Q: How does a nanobody grip a surface where prolines and alanines offer few side-chain hydrogen bonds, and charged residues lie close by? That is the problem on this mycobacterial antibiotic biosynthesis monooxygenase domain-containing protein.

The target is: MTVIVLLELKFKPDEVGAGRELMGRTLETTRAFEGNLRTDVWVDEDDEAHWIIYEEWESVEHDEAYRAFRAGEGKVTQLPPLLAAPPVKTRYTTTDV

The starting nanobody, numbered sequentially, is: EVQLLESGGGLVQPGGSLRLSCAASGFTFSSYIMSWVRQAPGKGPEWVSGIDPEENSPYYADSVQGRFTISRDNSKNTLYLQMNSLRAEDTAVYYCARQRKRSIGGLNSLAAYDSRGQGTLVTVSS

Modelled complex:
């Protein structure tokens, strides 16, 4: 069952440029990861440091395998110093309405 | 019932160190962003540090970066804050706080947190 993940990032104001470069490389791996159907970056039009990473995964299991990769050998240790807050991850399913 | 119990505060001279602890119970500790929030007398709350549940990565306010270290031990349901190179401006009540999974407002607003402890006082003075 397809799942949607929103990952909210708040960059430090002085680090948006570095964040863009790092995330450009990071999301190449995300988009290539087994079960990733789509990954887009939404930027708050009123705050360039505030991003939502929109991800679609084939299943909960695919999302969880990707998170385990990022918690382990795929950890992006350069990202936390660029952020003003811990990322917030929320997972959704879709419904027919 | 969610409980958060802070300890380790005290009086320390500038340049000194303290280690704060927070014992958590009543929820799945490992699934939440946990934070330290401080409040000096007559001031609003200030987010100090947080640690995410997905990667256990630490995050810091600029005012404490390089001096404070947050960590968590999920096997003991305990959050820590090691405070080094303390300054007079670090004087505050320090709260252990559970961050809402969906919040309105920034981390300096108490609306960002759905639970916090009673706090532990840190006084940095000569």
């Amino acid at each position: 069952m397809t799942v949607i993940v929103l990952l909210e990032l708040k960059f430090k104001p002085d680090e948006v440029g570095a964040g863009r470069e790092l995330m450009g490389r990071t999301l190449e791996t995300t988009r290539a990861f087994e079960g990733n159907l789509r990954t887009d970056v939404w930027v708050d039009e009123d705050d360039e440091a505030h991003w939502i990473i929109y991800e679609e995964w084939e299943s909960v299991e695919h999302d969880e395998a990707y998170r385990a990769f990022r918690a382990g050998e795929g950890k992006v240790t350069q990202l936390p110093p660029l952020l003003a807050a811990p990322p917030v991850k929320t997972r959704y399913t879709t419904t027919d309405v | 019932e969610v409980q958060l119990l802070e300890s380790g505060g005290g009086l320390v001279q500038p340049g000194g160190s303290l280690r704060l602890s927070c014992a958590a119970s009543g929820f799945t500790f490992s699934s939440y962003i946990m934070s330290w929030v401080r409040q000096a007398p007559g001031k609003g709350p200030e987010w100090v540090s947080g640690i995410d549940p997905e990667e256990n990565s630490p995050y810091y306010a600029d005012s404490v970066q390089g001096r404070f270290t947050i960590s968590r031990d999920n096997s003991k349901n305990t959050l820590y804050l090691q405070m080094n190179s303390l300054r007079a401006e670090d004087t505050a009540v320090y709260y252990c706080a559970r961050q809402r999974k969906r919040s309105i407002g920034g981390l300096n607003s108490l609306a960002a947190y759905d639970s916090r402890g009673q706090g532990t006082l840190v006084t940095v003075s000569s």

A: All structures and outcomes here come from comparing computed predictions, not from measurements. Each variant mutates the template, meaning the best nanobody so far.

Q: Take S57I, P58Q and Y59L. Ser57 rests on target Pro80, Pro58 grazes it, and Tyr59 covers the target patch of Pro80, Leu83, Ala85, Pro86 and Pro87. Does predicted affinity rise or fall?

A: It is predicted to fall sharply, so the template stays. Ile57 adds target Pro87, but Leu59 loses it. Binder Trp47 also leaves target Ala84, and binder Asp62 loses its salt bridge to target Lys12. Leucine may cover the patch less well than a ring.

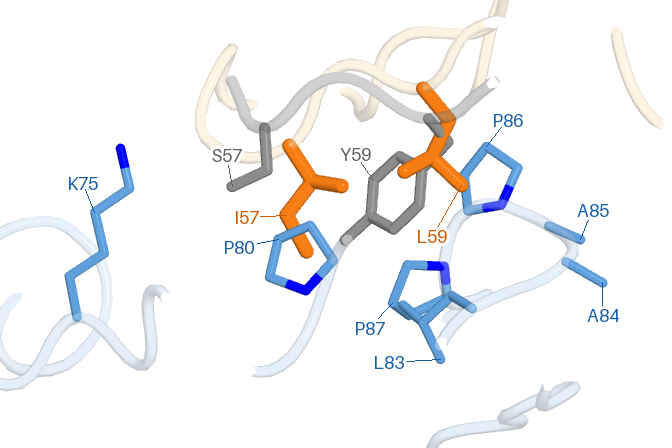
Y59L and S57I near target Pro80, Pro86 and Pro87, with old side chains gray, new ones orange and target residues blue. These views use one predicted model apiece and draw its polar contacts as dashes; the text follows the consensus of the predictions, so the two can differ.

Q: In R102K with G105I, Arg102 starts out brushing target Thr90 and Tyr92, while Gly105 has no stable contact. What is expected for complex formation?

A: It is predicted to be strongly disfavoured. No reliable binding pose emerges, so contacts cannot explain why.

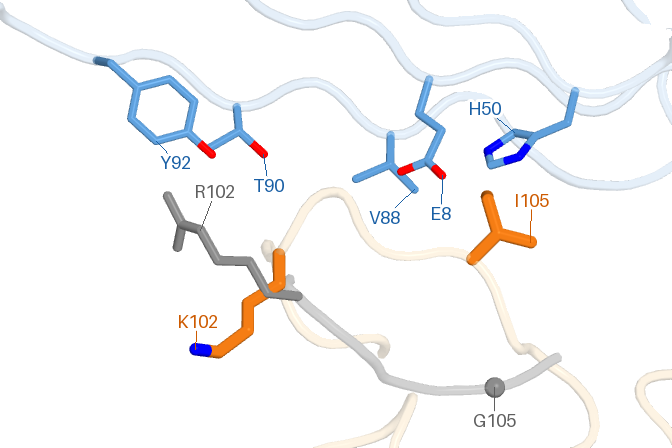
R102K and G105I near target Glu8, Thr90 and Tyr92.

Q: Would E55Y, K101I and L107F make a stronger or weaker predicted binder? Glu55 lies against target Arg70 and makes a backbone hydrogen bond to Lys75. Lys101 skims target Val88 and Thr90, and Leu107 sits on target Ala85.

A: Much weaker, by prediction, and its placement is uncertain. The new rings may be too bulky, though no mutation can be singled out.

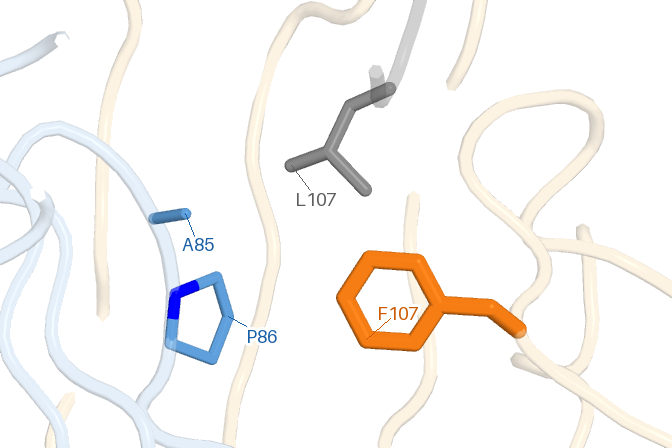
L107F, overlaid on the template's pose, beside target Ala85 and Pro86.

Q: E54Q and Y59H replace a glutamate that grazes target Arg67, Ala71 and Lys89, and the tyrosine over the proline patch. Is modelled affinity gained or lost?

A: The predicted loss is large, with no dependable pose. Histidine, being smaller and more polar, may suit the patch poorly, but the lost charge could also matter.

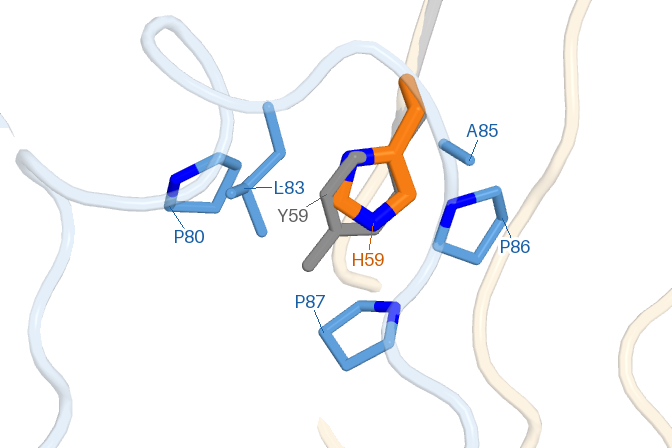
Y59H, overlaid on the template's pose, by target Pro80, Leu83 and Pro86.

Q: What about Y59F, Q99H and G106N? Tyr59 covers the patch, while in CDR3 Gln99 just reaches target Val88 and Gly106 has no regular partner.

A: Complex formation is predicted to be favoured, and this becomes the template. Phe59 keeps the whole patch, His99 meets target Pro86, and Asn106 stays free. Binder Glu54 gains a salt bridge to target Lys89, and binder Ile104 gains packing and a backbone hydrogen bond with target Glu8. The tyrosine hydroxyl seems dispensable, but the credit belongs to the set.

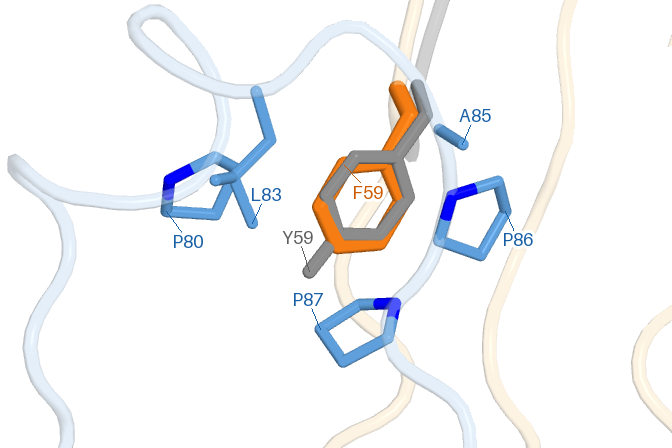
Y59F against target Pro80, Leu83, Ala85, Pro86 and Pro87.

Q: Consider E54Y, R102N and S103K. Glu54 holds that salt bridge. Arg102 and Ser103 lightly touch target Glu8 and Val88, and the arginine also grazes Thr90. Is the prediction stronger or weaker?

A: Neither; predicted binding is comparable, and the template stays. Tyr54 lies against target Val88 and Lys89, hydrogen bonding to the lysine's backbone, and Asn102 hydrogen bonds to target Thr90. These gains may offset losing the salt bridge and binder Trp47's contact with target Ala84.

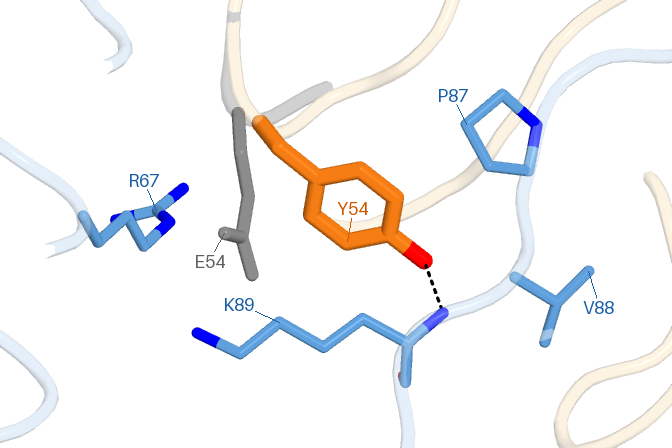
E54Y beside target Val88 and Lys89.

Q: How does computed affinity respond to P58G, I104T and G105L? Pro58 grazes target Pro80, and Gly105 lacks a steady partner. Ile104 has its backbone bond and nestles against target Glu8, Leu9, Ala85 and Val88.

A: The variant gains predicted affinity and becomes the template. Thr104 gives up those contacts, and the binder's Glu54 salt bridge goes, but Leu105 now lies against target Glu8, Lys10 and His50. Leucine can pack along the carbon stems of charged residues, which may outweigh the losses.

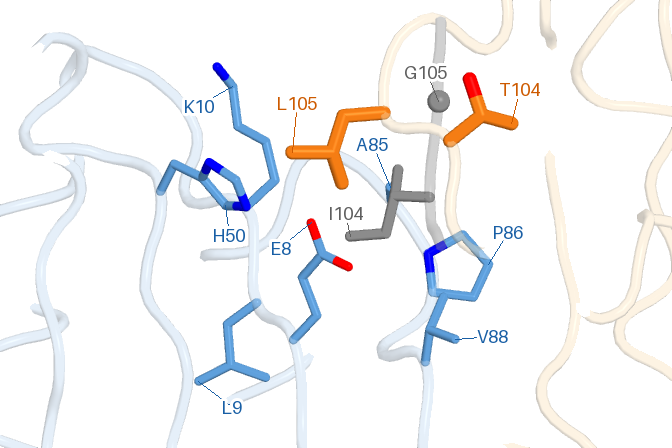
I104T and G105L near target Glu8, Lys10, His50 and Val88.

Q: G50L and L107W enlarge binder Gly50, which skims target Pro86, and Leu107, which rests on target Ala85. What is the forecast for the complex?

A: Its formation is predicted to be strongly disfavoured, and no trustworthy pose appears. Crowding against the patch is a plausible cause.

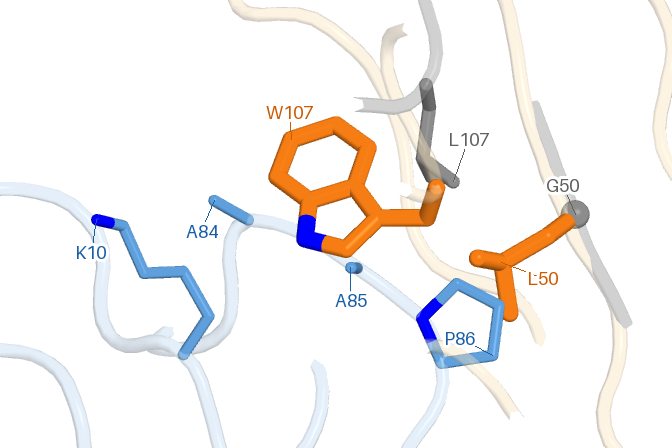
L107W and G50L, overlaid on the template's pose, near target Ala85 and Pro86.

Q: And G50W, E55W and F59R? Gly50 borders the patch that Phe59 covers, and Glu55 contacts target Arg70, Ala71 and Lys75.

A: A far weaker binder is predicted, again without a settled pose. Arginine would put a charge on nonpolar surface, and the tryptophans may not fit.

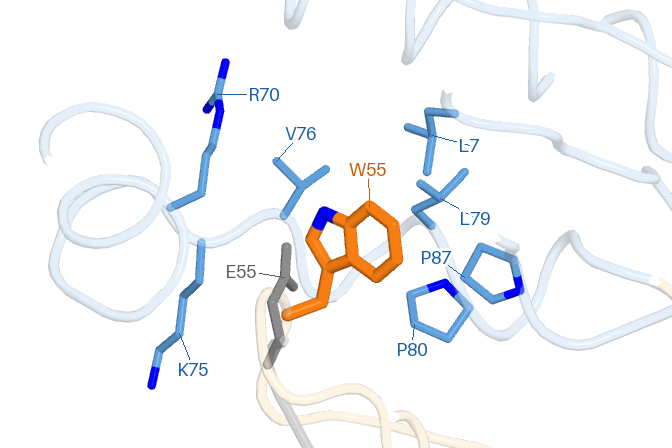
E55W near target Arg70, Lys75 and Pro80.

Q: E55I, F59H and L105S change that same glutamate and phenylalanine, plus the leucine on target Glu8, Lys10 and His50. Does expected affinity change?

A: The variant loses predicted affinity. Ile55 touches target Arg70 and Lys75 without the backbone bond, His59 still spans the patch, and Ser105 only brushes target Lys10. Binder Glu54 regains its salt bridge, apparently too little to repay the lost contacts and a more polar ring.

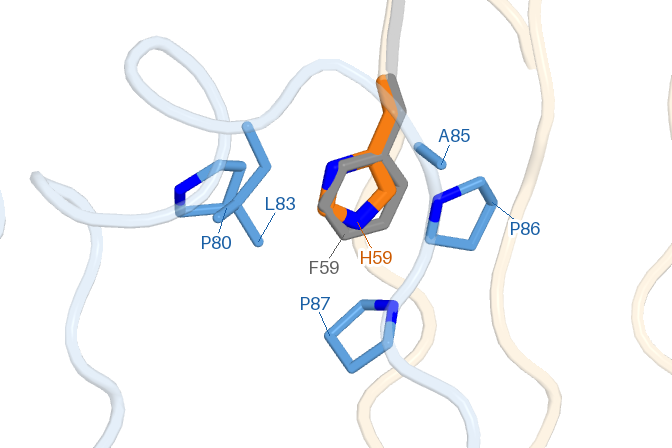
F59H against target Pro80, Leu83 and Pro86.

Q: Suppose I33Y, F59M and L107V. Ile33, in CDR1, meets target Pro86 and Val88, Phe59 spans the patch, and Leu107 meets target Ala85.

A: Complex formation is predicted to suffer greatly. Tyr33 touches target Pro86 and Pro87, and Val107 keeps target Ala85, but Met59 loses target Ala85 and Pro87. Binder Glu55 loses its contacts too, despite gains elsewhere at target Pro86 and Lys12. The nanobody may be settling into a poorer position.

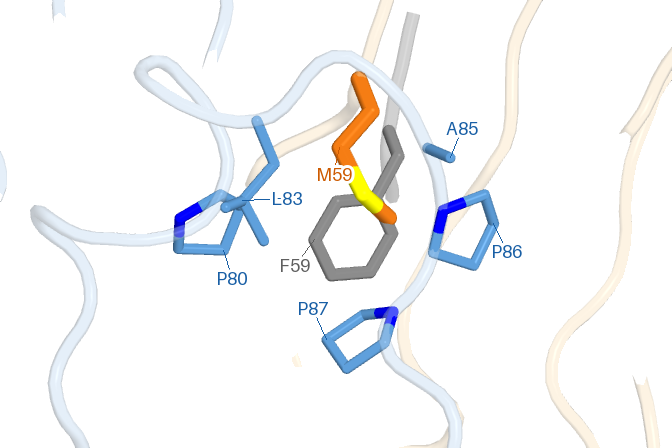
F59M by target Ala85, Pro86 and Pro87.

Q: With S103G and A111S, Ser103 scarcely reaches target Val88 and Ala111 has no lasting contact. Would predicted binding be stronger or weaker?

A: Stronger, by prediction, and this is the new template. Neither new residue holds the target, but binder Tyr60 gains a backbone hydrogen bond to target Lys12. Glycine may let CDR3 settle better, though the contacts leave the cause open.

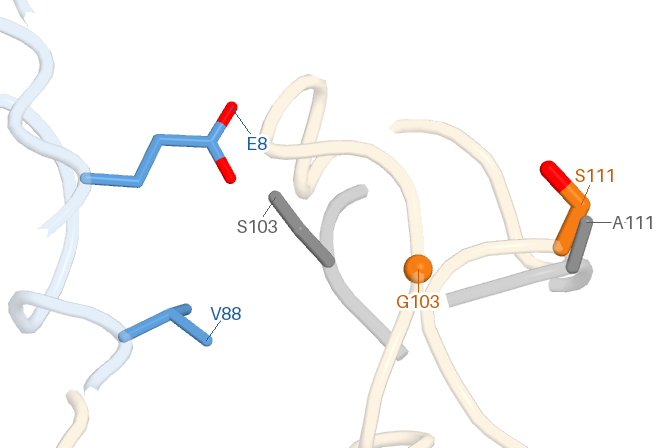
S103G and A111S with target Glu8 and Val88.

Q: F59Y, H99Q and T104I restore starting residues. Phe59 covers the patch, His99 now only grazes target Pro86, and Thr104 is unengaged. Is modelled affinity gained or lost?

A: A loss is predicted. Tyr59 keeps the patch, Gln99 skims target Val88, and Ile104 fails to recover its old contacts. The binder's Tyr60 bond disappears, as does its Leu105 contact with target Lys10, so the cost may be indirect.

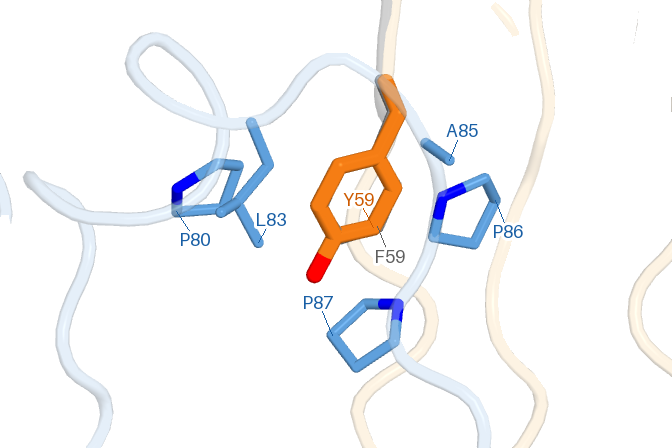
F59Y against target Pro80, Ala85 and Pro87.

Q: What if F59Y, on the patch, comes with N56G and G103S, where neither old residue steadily touches the target?

A: Complex formation is predicted to be heavily disfavoured. Tyr59 retains the patch, Gly56 stays free and Ser103 grazes target Val88, but binder Glu55 lets go of target Arg70, Ala71 and Lys75. A neighbouring glycine might loosen that part of CDR2.

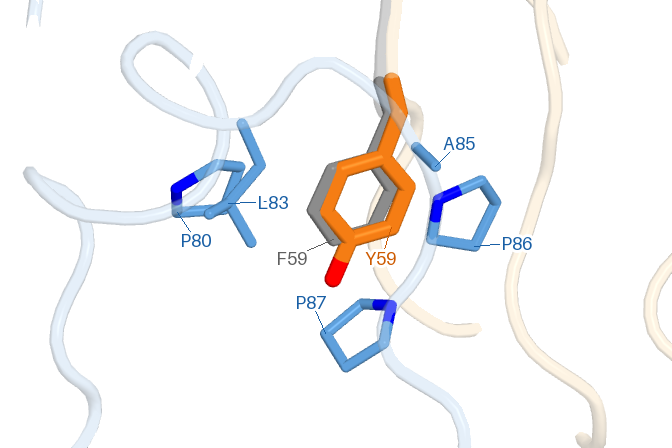
F59Y beside target Pro80, Leu83 and Pro86.

Q: Would N56W with R102L be expected to bind more strongly or weakly? Asn56 has no stable partner, and Arg102 now leans on target Tyr92.

A: Far more weakly, in the prediction. Without a credible pose, tryptophan's bulk and the lost arginine are only possible explanations.

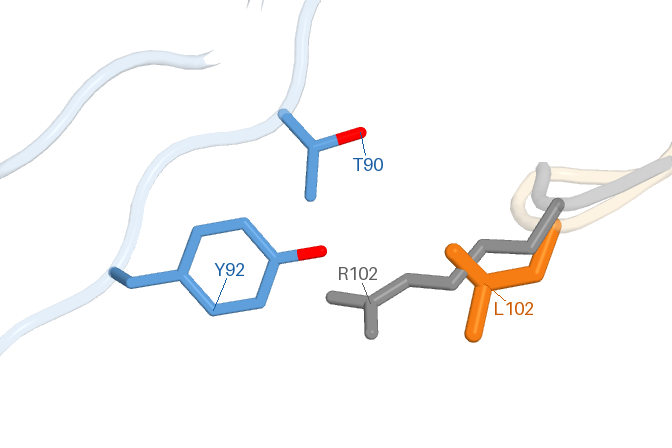
R102L near target Thr90 and Tyr92.

Q: I33D and D52Y both adjoin target Pro86, which Ile33 presses against and Asp52 just touches. What happens to computed affinity?

A: It is predicted to drop steeply, and the pose is unresolved. A carboxylate probably suits the proline ring poorly, and tyrosine may crowd it.

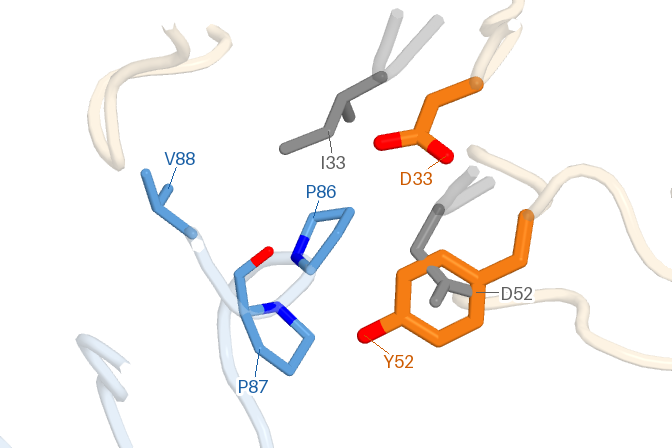
D52Y and I33D near target Pro86, Pro87 and Val88.

Q: Which design is best overall?

A: The template carrying P58G, Y59F, Q99H, S103G, I104T, G105L, G106N and A111S. It is predicted to bind far better than the start, with a confidently modelled interface.

Its sequence is: EVQLLESGGGLVQPGGSLRLSCAASGFTFSSYIMSWVRQAPGKGPEWVSGIDPEENSGFYADSVQGRFTISRDNSKNTLYLQMNSLRAEDTAVYYCARHRKRGTLNLNSLSAYDSRGQGTLVTVSS

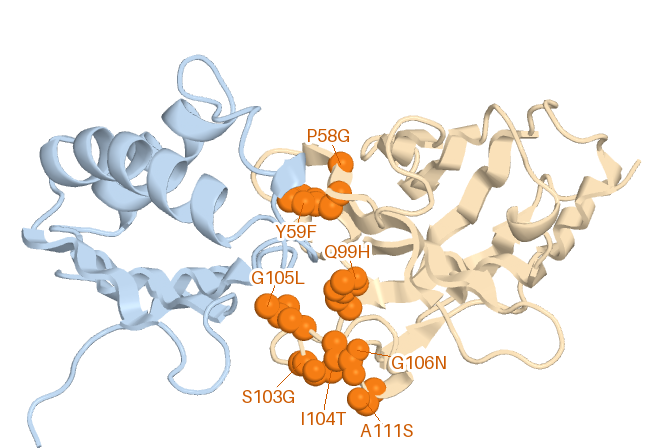
The whole final complex, with the target pale blue, the binder pale orange and side chains that differ from the start as orange spheres.

Q: What does this target want from a binder?

A: The predictions favour nonpolar cover for its proline patch: binder Phe59 across the middle, Ile33 on target Pro86, Trp47 on target Ala84 and Leu107 on target Ala85. They also favour Leu105 along target Glu8 and Lys10.

Around that core, they favour polar partners. Binder Glu55 holds target Arg70, Ala71 and Lys75, while binder Asp62 and the Tyr60 backbone engage target Lys12. Binder Glu54 and Arg102 meet target Lys89 and Tyr92, although a variant with hydrogen-bonding replacements fares comparably.

They disfavour variants that replace Phe59 with polar or nonaromatic residues, add bulk at binder positions 50 or 107, charge position 33, or disturb Glu55. Since the mutations always come in groups, each of these preferences remains an inference.